# Designing a nanobody against ParE

The target is the plasmid stabilization system protein ParE, from Alphaproteobacteria.

Target sequence: MLPVRLSPRTLADRDRLFAFLVEMSPQVADRAMAVLQDALGDIGKFPRLGRPGPPGYRRLVVRFGQGGYEVRYRIVPDAVLVTRIFHTREDR

Starting nanobody, numbered sequentially along its chain: QVQLVESGGGLVQAGDSLRLSCAASGRTSSRLIDGWFRQALGKEREFVAVIKRSDGSTYYTDSVKGRFTISRDNAKNTVYLQMNSLKPEDTAVYYCARGFPLLPSEIGSASSFSYWGQGTQVTVSS

Modelled complex:
């Protein structure tokens, strides 16, 4: 099991996704937070769970409702470093 | 947007008690955390206490354990910090904060908090 760390950009992603969601629907925000918390725990236990992406990166898609979230991360020697979290239908 | 407003600070003597309040606006969710931080003059902001909305569990920095109690009133969307047996070392600006932690390791870290109040001064004279 590797410790999971969030990059500064991921902290900003977290704030954007959940602050907005709480203001619209606290119940949906609660469920979304739970699903993502579980997914982050899973990549700590199983770092290779996400699919390989560009060299050095992995992506885990977490289903939620009719969409979901993409967790983008790297495996580094002493941790799983989460670099981004997107909603899968987010305008990029 | 969430707004946080602290109140209850002031000048007191060592051994006195104070109760800080943090009135929150905006919607809440059961997975939010609420906390108190403090910043003494010339020092970095430091963790004081946190309460998890989900199960009511609390965590404190060692220097305040047994003297300070964090609590919340869900009906009023208000978080409290009861400070007993105050010491001059407790002198600081106290900030309430609210956050959306995704990891257990974020609890107690300023990075886990997205919204901050403007602070209330607590001064403890000997």
């Amino acid at each position: 099991m590797l410790p999971v760390r969030l990059s500064p950009r991921t902290l900003a992603d977290r704030d954007r996704l959940f602050a907005f969601l709480v203001e619209m629907s606290p119940q949906v925000a609660d469920r979304a937070m739970a699903v993502l918390q579980d997914a982050l725990g899973d990549i700590g236990k199983f770092p290779r769970l996400g699919r390989p992406g560009p060299p050095g990166y992995r992506r885990l898609v977490v289903r939620f409702g009719q969409g979901g979230y993409e967790v983008r991360y790297r495996i580094v020697p002493d941790a799983v470093l989460v670099t981004r979290i997107f909603h899968t239908r987010e305008d990029r | 947007q969430v707004q946080l407003v602290e109140s209850g600070g002031g000048l007191v003597q060592a051994g006195d008690s104070l109760r800080l309040s943090c009135a929150a606006s905006g919607r809440t969710s059961s997975r939010l955390i609420d906390g108190w931080f403090r910043q003494a003059l010339g020092k970095e902001r430091e963790f004081v206490a946190v309460i998890k909305r989900s199960d009511g569990s609390t965590y404190y920095t060692d220097s305040v354990k047994g003297r300070f109690t964090i609590s919340r009133d869900n009906a009023k969307n208000t978080v409290y910090l009861q400070m007993n047996s105050l010491k001059p070392e407790d002198t600081a600006v106290y900030y309430c904060a609210r956050g959306f932690p995704l990891l257990p390791s974020e609890i107690g870290s300023a990075s886990s908090f997205s919204y901050w109040g403007q602070g209330t001064q607590v001064t403890v004279s000997s």

All structures and changes in binding described here are predicted, not measured.

## CDR3 and the surface around ParE's Leu6

Does isoleucine in place of the binder's Leu103 reduce its affinity for ParE?

Result: Yes, predicted affinity falls, so the starting design remains the parent sequence, the best so far and the base for new swaps. Either side chain rests against ParE's Val4, Leu6 and Leu40, but some CDR1 contacts disappear. Isoleucine branches closer to the backbone and may fit this hydrophobic patch less comfortably.

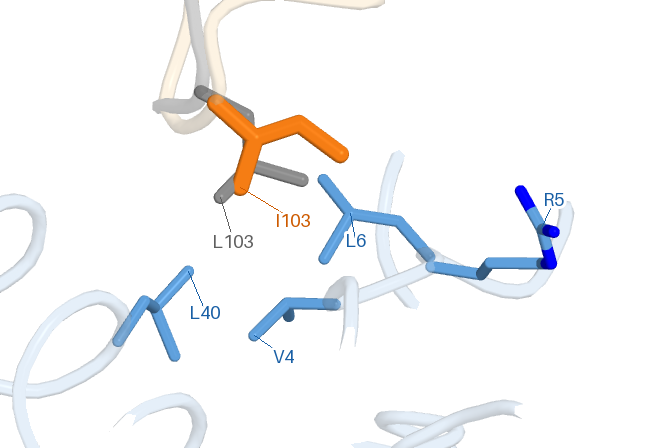
Isoleucine (orange) in place of Leu103 (gray), with ParE's Val4, Leu6 and Leu40 (blue). Throughout, dashed lines are the polar contacts of just the one model drawn; the text goes by what most predictions agree on, which may be fewer bonds.

Is the design with lysine in place of Ser111 and arginine in place of Ser112 a better binder than the parent sequence?

Result: No, it is predicted to be far poorer. The backbone hydrogen bond to ParE's Arg14 shifts from binder position 111 to 112, and the new arginine lies against ParE's Leu11. Positive charge near Arg14 may be unfavorable, though this design cannot separate the swaps.

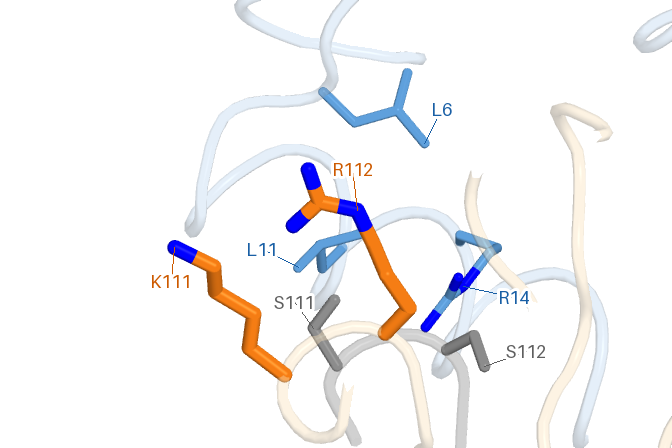
Lysine and arginine in place of Ser111 and Ser112, with ParE's Leu11 and Arg14.

Will ParE be bound less tightly with serine in place of the binder's Pro101 and tyrosine in place of Leu103?

Result: Yes, much less tightly, by prediction. In the parent sequence, Pro101's backbone hydrogen-bonds to ParE's Gln37 and Leu103 covers the hydrophobic patch. The new design cannot be placed reliably, so its contacts offer no explanation.

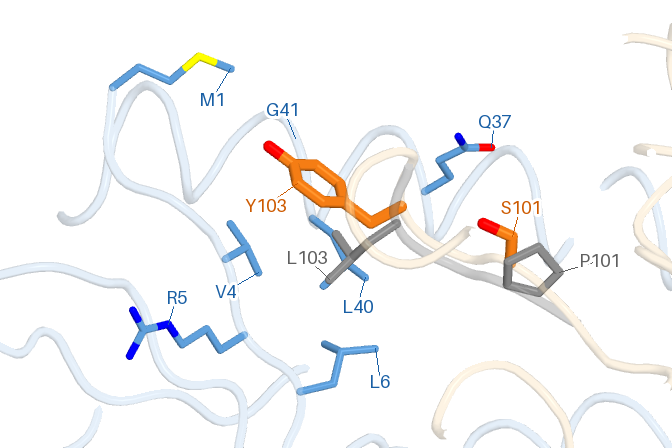
Serine and tyrosine in place of Pro101 and Leu103, with ParE's Val4, Gln37 and Leu40.

## CDR1 and CDR3 around ParE's Val22

Does aspartate in place of the binder's Arg27 reduce affinity?

Result: Yes, computed affinity drops. This CDR1 arginine lies along ParE's Val22, Glu23 and Pro26 and hydrogen-bonds to the Met24 backbone, whereas aspartate keeps only the Val22 contact. A short, negative side chain probably lacks reach and may be repelled by Glu23.

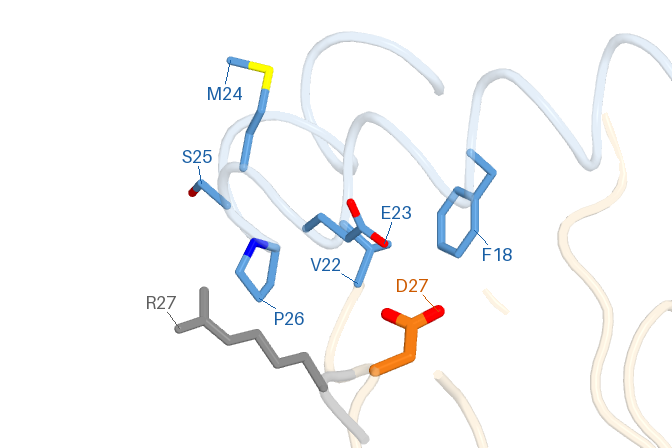
Aspartate in place of Arg27, with ParE's Val22, Glu23, Met24 and Pro26.

Do glycine in place of Phe100 and lysine in place of Tyr115 make a better binder?

Result: No, they make a far poorer one in the prediction, with no dependable structure. The binder's Phe100 nestles among ParE's Arg14, Phe18, Ala19, Val22 and Met33, while Tyr115 only grazes Ala19. Losing the Phe100 ring is a plausible cause, but is not tested alone.

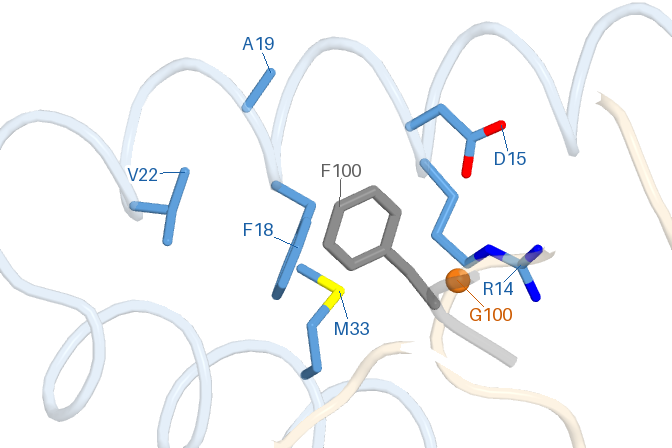
Glycine in place of Phe100, with ParE's Arg14, Phe18, Val22 and Met33.

Will ParE be held less tightly with lysine in place of the binder's Arg27?

Result: No, modelled binding is about equally tight, and the parent sequence stays. Lysine still meets ParE's Val22 and Pro26, and bonds to the backbone of Glu23 instead of Met24. Together with the aspartate design, this suggests that a long, positive side chain suits the position.

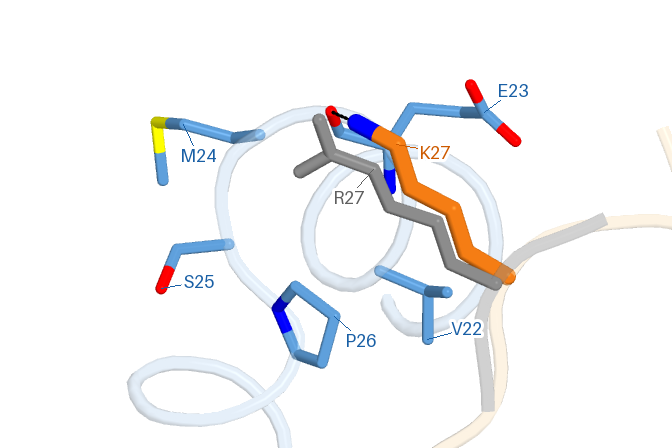
Lysine in place of Arg27, with ParE's Val22, Glu23 and Pro26.

## The hydrophobic core and its rim

Does isoleucine in place of Leu102 reduce the binder's affinity?

Result: Yes, it lowers the expected affinity. This CDR3 leucine sits against ParE's Arg14, Phe18 and Leu40. Isoleucine trades Phe18 for Leu6 and Met33, and the binder's Phe100 loses its Arg14 contact. The different branching may unsettle neighboring packing.

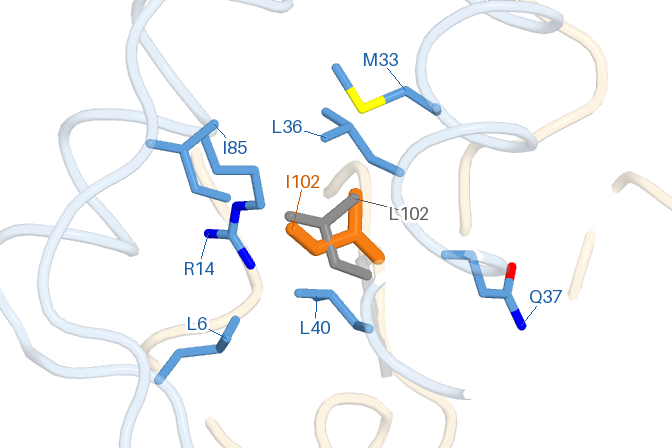
Isoleucine in place of Leu102, with ParE's Leu6, Arg14, Met33 and Leu40.

Is the binder better than the parent sequence with only lysine in place of Ser112?

Result: No, it is predicted to be poorer. Either residue just brushes ParE's Arg14, but contacts shift elsewhere, including the loss of CDR1 hydrogen bonds to ParE's Met24 and Asp30. Positive charge beside Arg14 is again a possible cause.

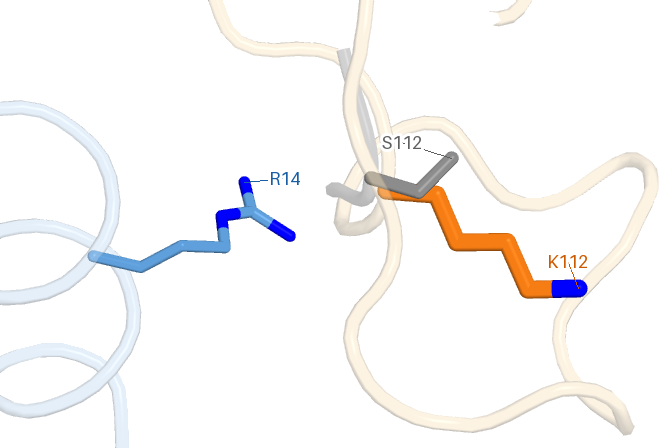
Lysine in place of Ser112, with ParE's Arg14.

Will ParE be bound less tightly with isoleucine in place of the binder's Leu103 and glutamate in place of Ser114?

Result: Yes, computed binding is far weaker, and no trustworthy arrangement emerges. Ser114 normally hydrogen-bonds to ParE's Asp15. Because the isoleucine alone costs less, glutamate probably adds harm, perhaps by bringing negative charges together.

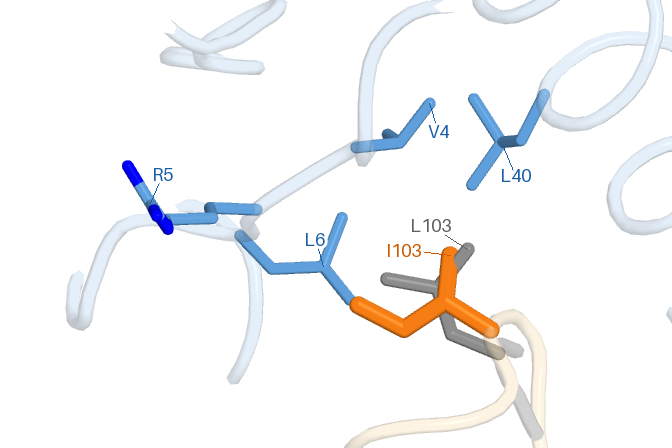
Isoleucine in place of Leu103, with ParE's Val4, Leu6 and Leu40.

Does serine in place of the binder's Thr28 reduce affinity?

Result: No, predicted affinity is about unchanged, and threonine stays. It only skims ParE's Val22 and Pro26, and serine skims Pro26, so the missing methyl group seems to matter little.

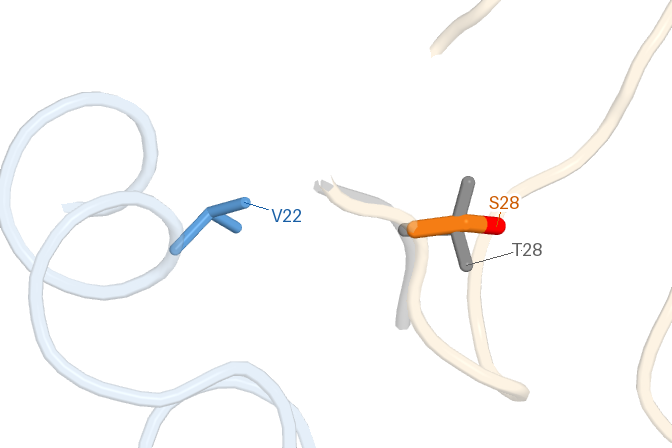
Serine in place of Thr28, with ParE's Val22.

Does phenylalanine in place of Tyr115 give a better binder?

Result: No, the two are predicted to be on par, and tyrosine stays. Either ring makes only glancing contact with ParE's Ala19, suggesting that the hydroxyl contributes little.

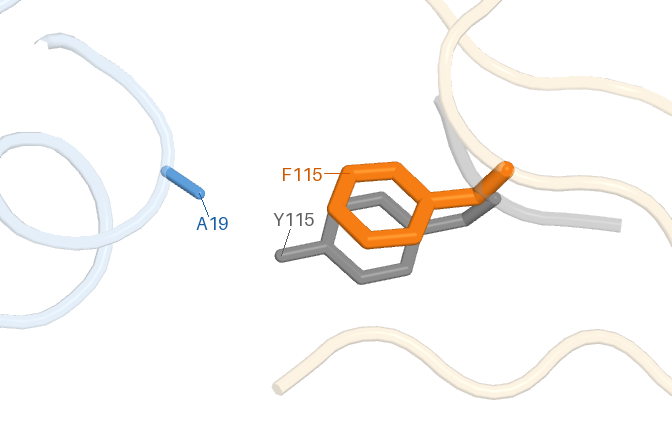
Phenylalanine in place of Tyr115, with ParE's Ala19.

Will ParE be held less tightly with tryptophan in place of the binder's Leu102?

Result: Yes, less tightly in the model. Tryptophan leaves ParE's Phe18, reaches Met33, Leu36, Gln37 and Ile85, and hydrogen-bonds to the Met33 backbone. Meanwhile CDR1 loses contacts with ParE's Met24, Pro26 and Asp30. As with isoleucine, a changed shape here may disturb the fit elsewhere.

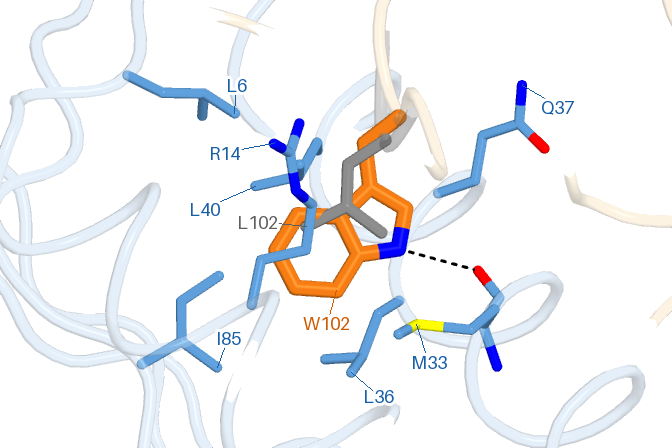
Tryptophan in place of Leu102, with ParE's Met33, Leu36, Gln37 and Ile85.

Does alanine in place of the binder's Phe113 reduce affinity?

Result: No, it raises predicted affinity, and this design becomes the parent sequence. Phenylalanine scarcely reaches ParE's Arg14, and alanine only grazes Arg14 and Asp15, so direct contacts do not explain the gain. Removing the ring might let CDR3 settle more easily.

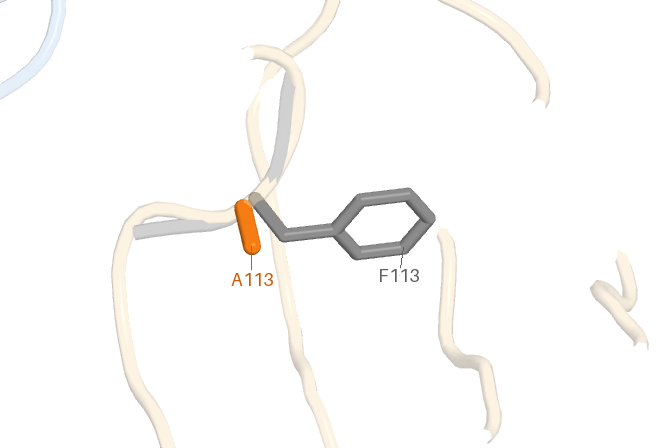
Alanine in place of the binder's Phe113.

## CDR1 along ParE's Glu23 to Gln37

Is the binder with lysine in place of Arg27 better than this new parent sequence?

Result: No, they are computed to be on par, and arginine stays. Lysine keeps the packing against ParE's Glu23 and Pro26 and the bond to the Glu23 backbone. Arginine's bond to the Met24 backbone therefore appears dispensable.

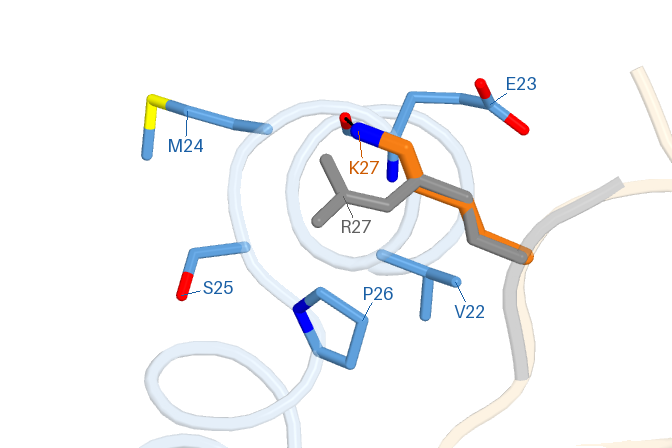
Lysine in place of Arg27, with ParE's Glu23, Met24 and Pro26.

Will ParE be bound less tightly with isoleucine in place of the binder's Arg31 and tyrosine in place of Phe100?

Result: Yes, weaker binding is predicted. Isoleucine meets ParE's Phe18, Asp30 and Met33, but the hydrogen bonds to Asp30 and Gln37 are gone. Tyrosine keeps ParE's Phe18 while losing Arg14, Val22 and Met33. Its hydroxyl may suit this largely nonpolar site poorly, though either swap could be responsible.

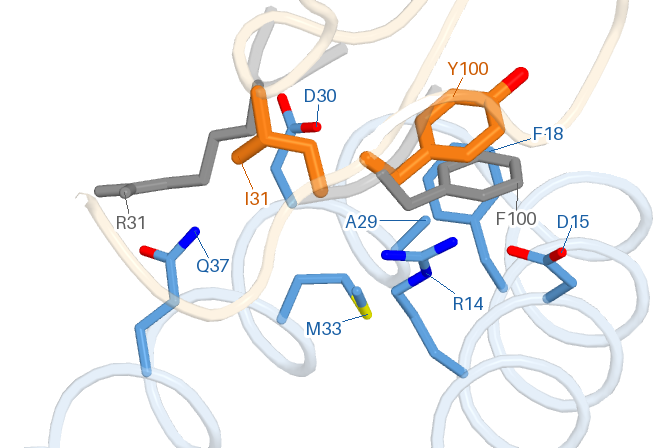
Isoleucine and tyrosine in place of Arg31 and Phe100, with ParE's Phe18, Asp30 and Met33.

Does glycine in place of the binder's Ser30 reduce affinity?

Result: No, expected affinity is much the same, and serine stays. The side-chain hydrogen bond to ParE's Asp30 disappears while the one from the binder's backbone persists, which may be enough.

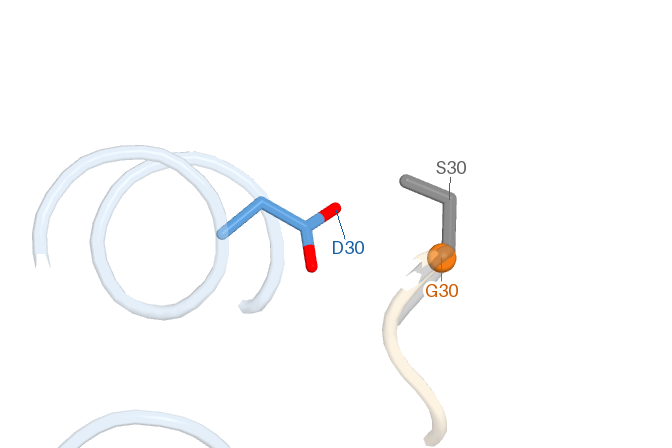
Glycine in place of Ser30, with ParE's Asp30.

Does alanine in place of Ser29 make a better binder?

Result: Yes, it is predicted to be better and becomes the parent sequence. Alanine still rests on ParE's Pro26 but gives up serine's hydrogen bond to Asp30. That bond may not repay the cost of stripping water from the hydroxyl, though the contacts alone do not explain the gain.

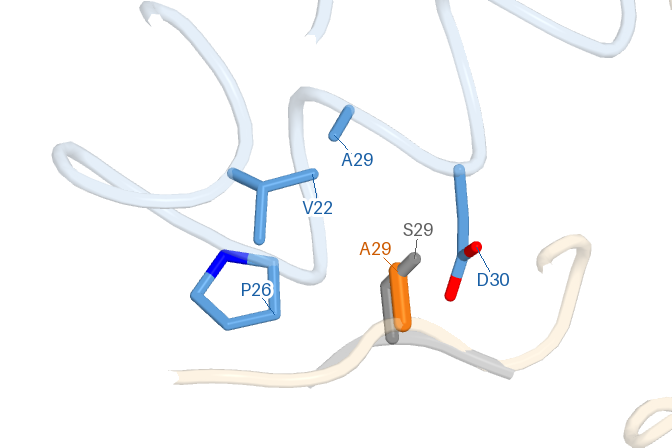
Alanine in place of Ser29, with ParE's Pro26 and Asp30.

Will ParE be held less tightly with methionine in place of the binder's Arg31 and glycine in place of Ser112?

Result: No, more tightly by prediction, and both swaps enter the parent sequence. Methionine lies against ParE's Asp30, Met33 and Ala34 as arginine does, and its backbone still bonds to Asp30, but arginine's side-chain bonds to Asp30 and Gln37 are lost. Glycine, like serine, hardly meets ParE's Arg14, while the binder's Ser114 gains packing against ParE's Asp15. A flexible nonpolar side chain or a freer CDR3 backbone could help, but neither swap is tested alone.

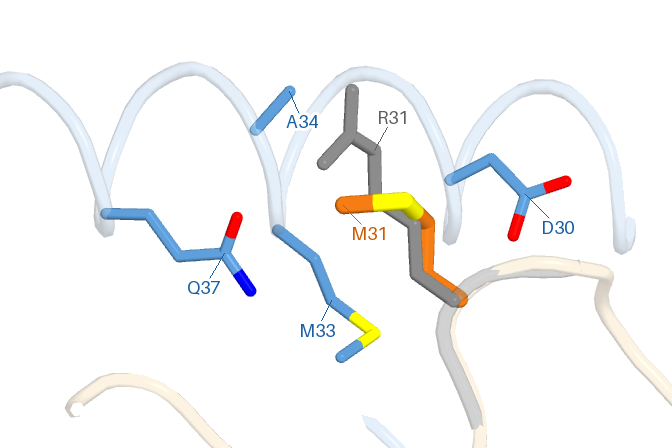
Methionine in place of Arg31, with ParE's Asp30, Met33, Ala34 and Gln37.

## CDR2

Does serine in place of the binder's Asp55 reduce affinity?

Result: No, computed affinity stays about level, and aspartate is kept. Neither residue makes lasting contact with ParE, which probably explains the indifference.

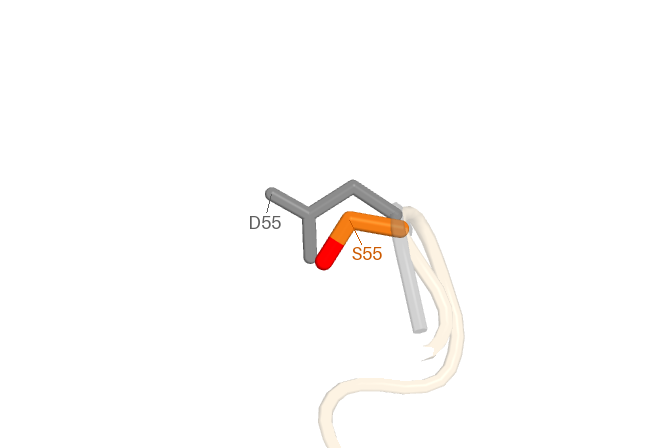
Serine in place of the binder's Asp55.

## The whole interface

The best design carries alanine in place of Ser29, methionine in place of Arg31, glycine in place of Ser112 and alanine in place of Phe113. It is predicted to bind far better than the starting nanobody, and its interface is modelled with confidence.

Final sequence: QVQLVESGGGLVQAGDSLRLSCAASGRTASMLIDGWFRQALGKEREFVAVIKRSDGSTYYTDSVKGRFTISRDNAKNTVYLQMNSLKPEDTAVYYCARGFPLLPSEIGSASGASYWGQGTQVTVSS

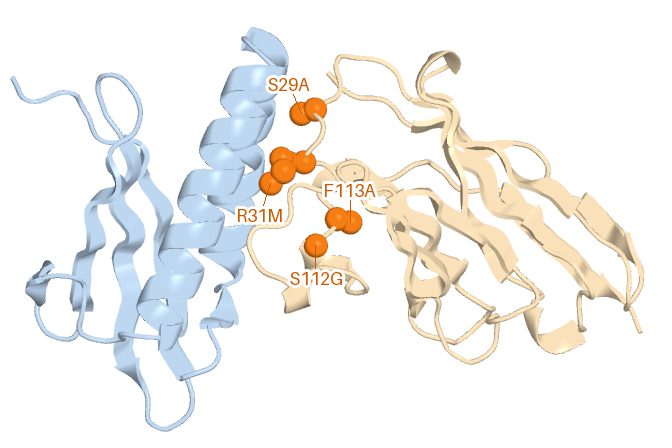
The final complex, with ParE pale blue, the binder pale orange and the swapped side chains as orange spheres.

The predictions favor a closely fitted hydrophobic core in CDR3: Phe100 against ParE's Phe18, Val22 and Met33, Leu102 against Arg14, Phe18 and Leu40, and Leu103 against Val4, Leu6 and Leu40. Around it, the binder retains a salt bridge from Glu106 to ParE's Arg14, backbone hydrogen bonds from Pro101 to Gln37 and from Ser111 to Arg14, and a bond from Ser114 to Asp15. Small residues are favored at binder positions 112 and 113.

In CDR1, the predictions favor arginine or lysine at 27, alanine at 29 and methionine at 31, the last tested only alongside glycine at 112. Backbone bonds to ParE's Asp30 persist in the favored designs, while side-chain bonds to it appear expendable.

The predictions argue against isoleucine at binder positions 102 or 103, tryptophan at 102, aspartate at 27 and positive charge at 112. Less certainly, because the evidence comes from paired swaps, they also disfavor replacing Phe100 or placing a negative charge at 114.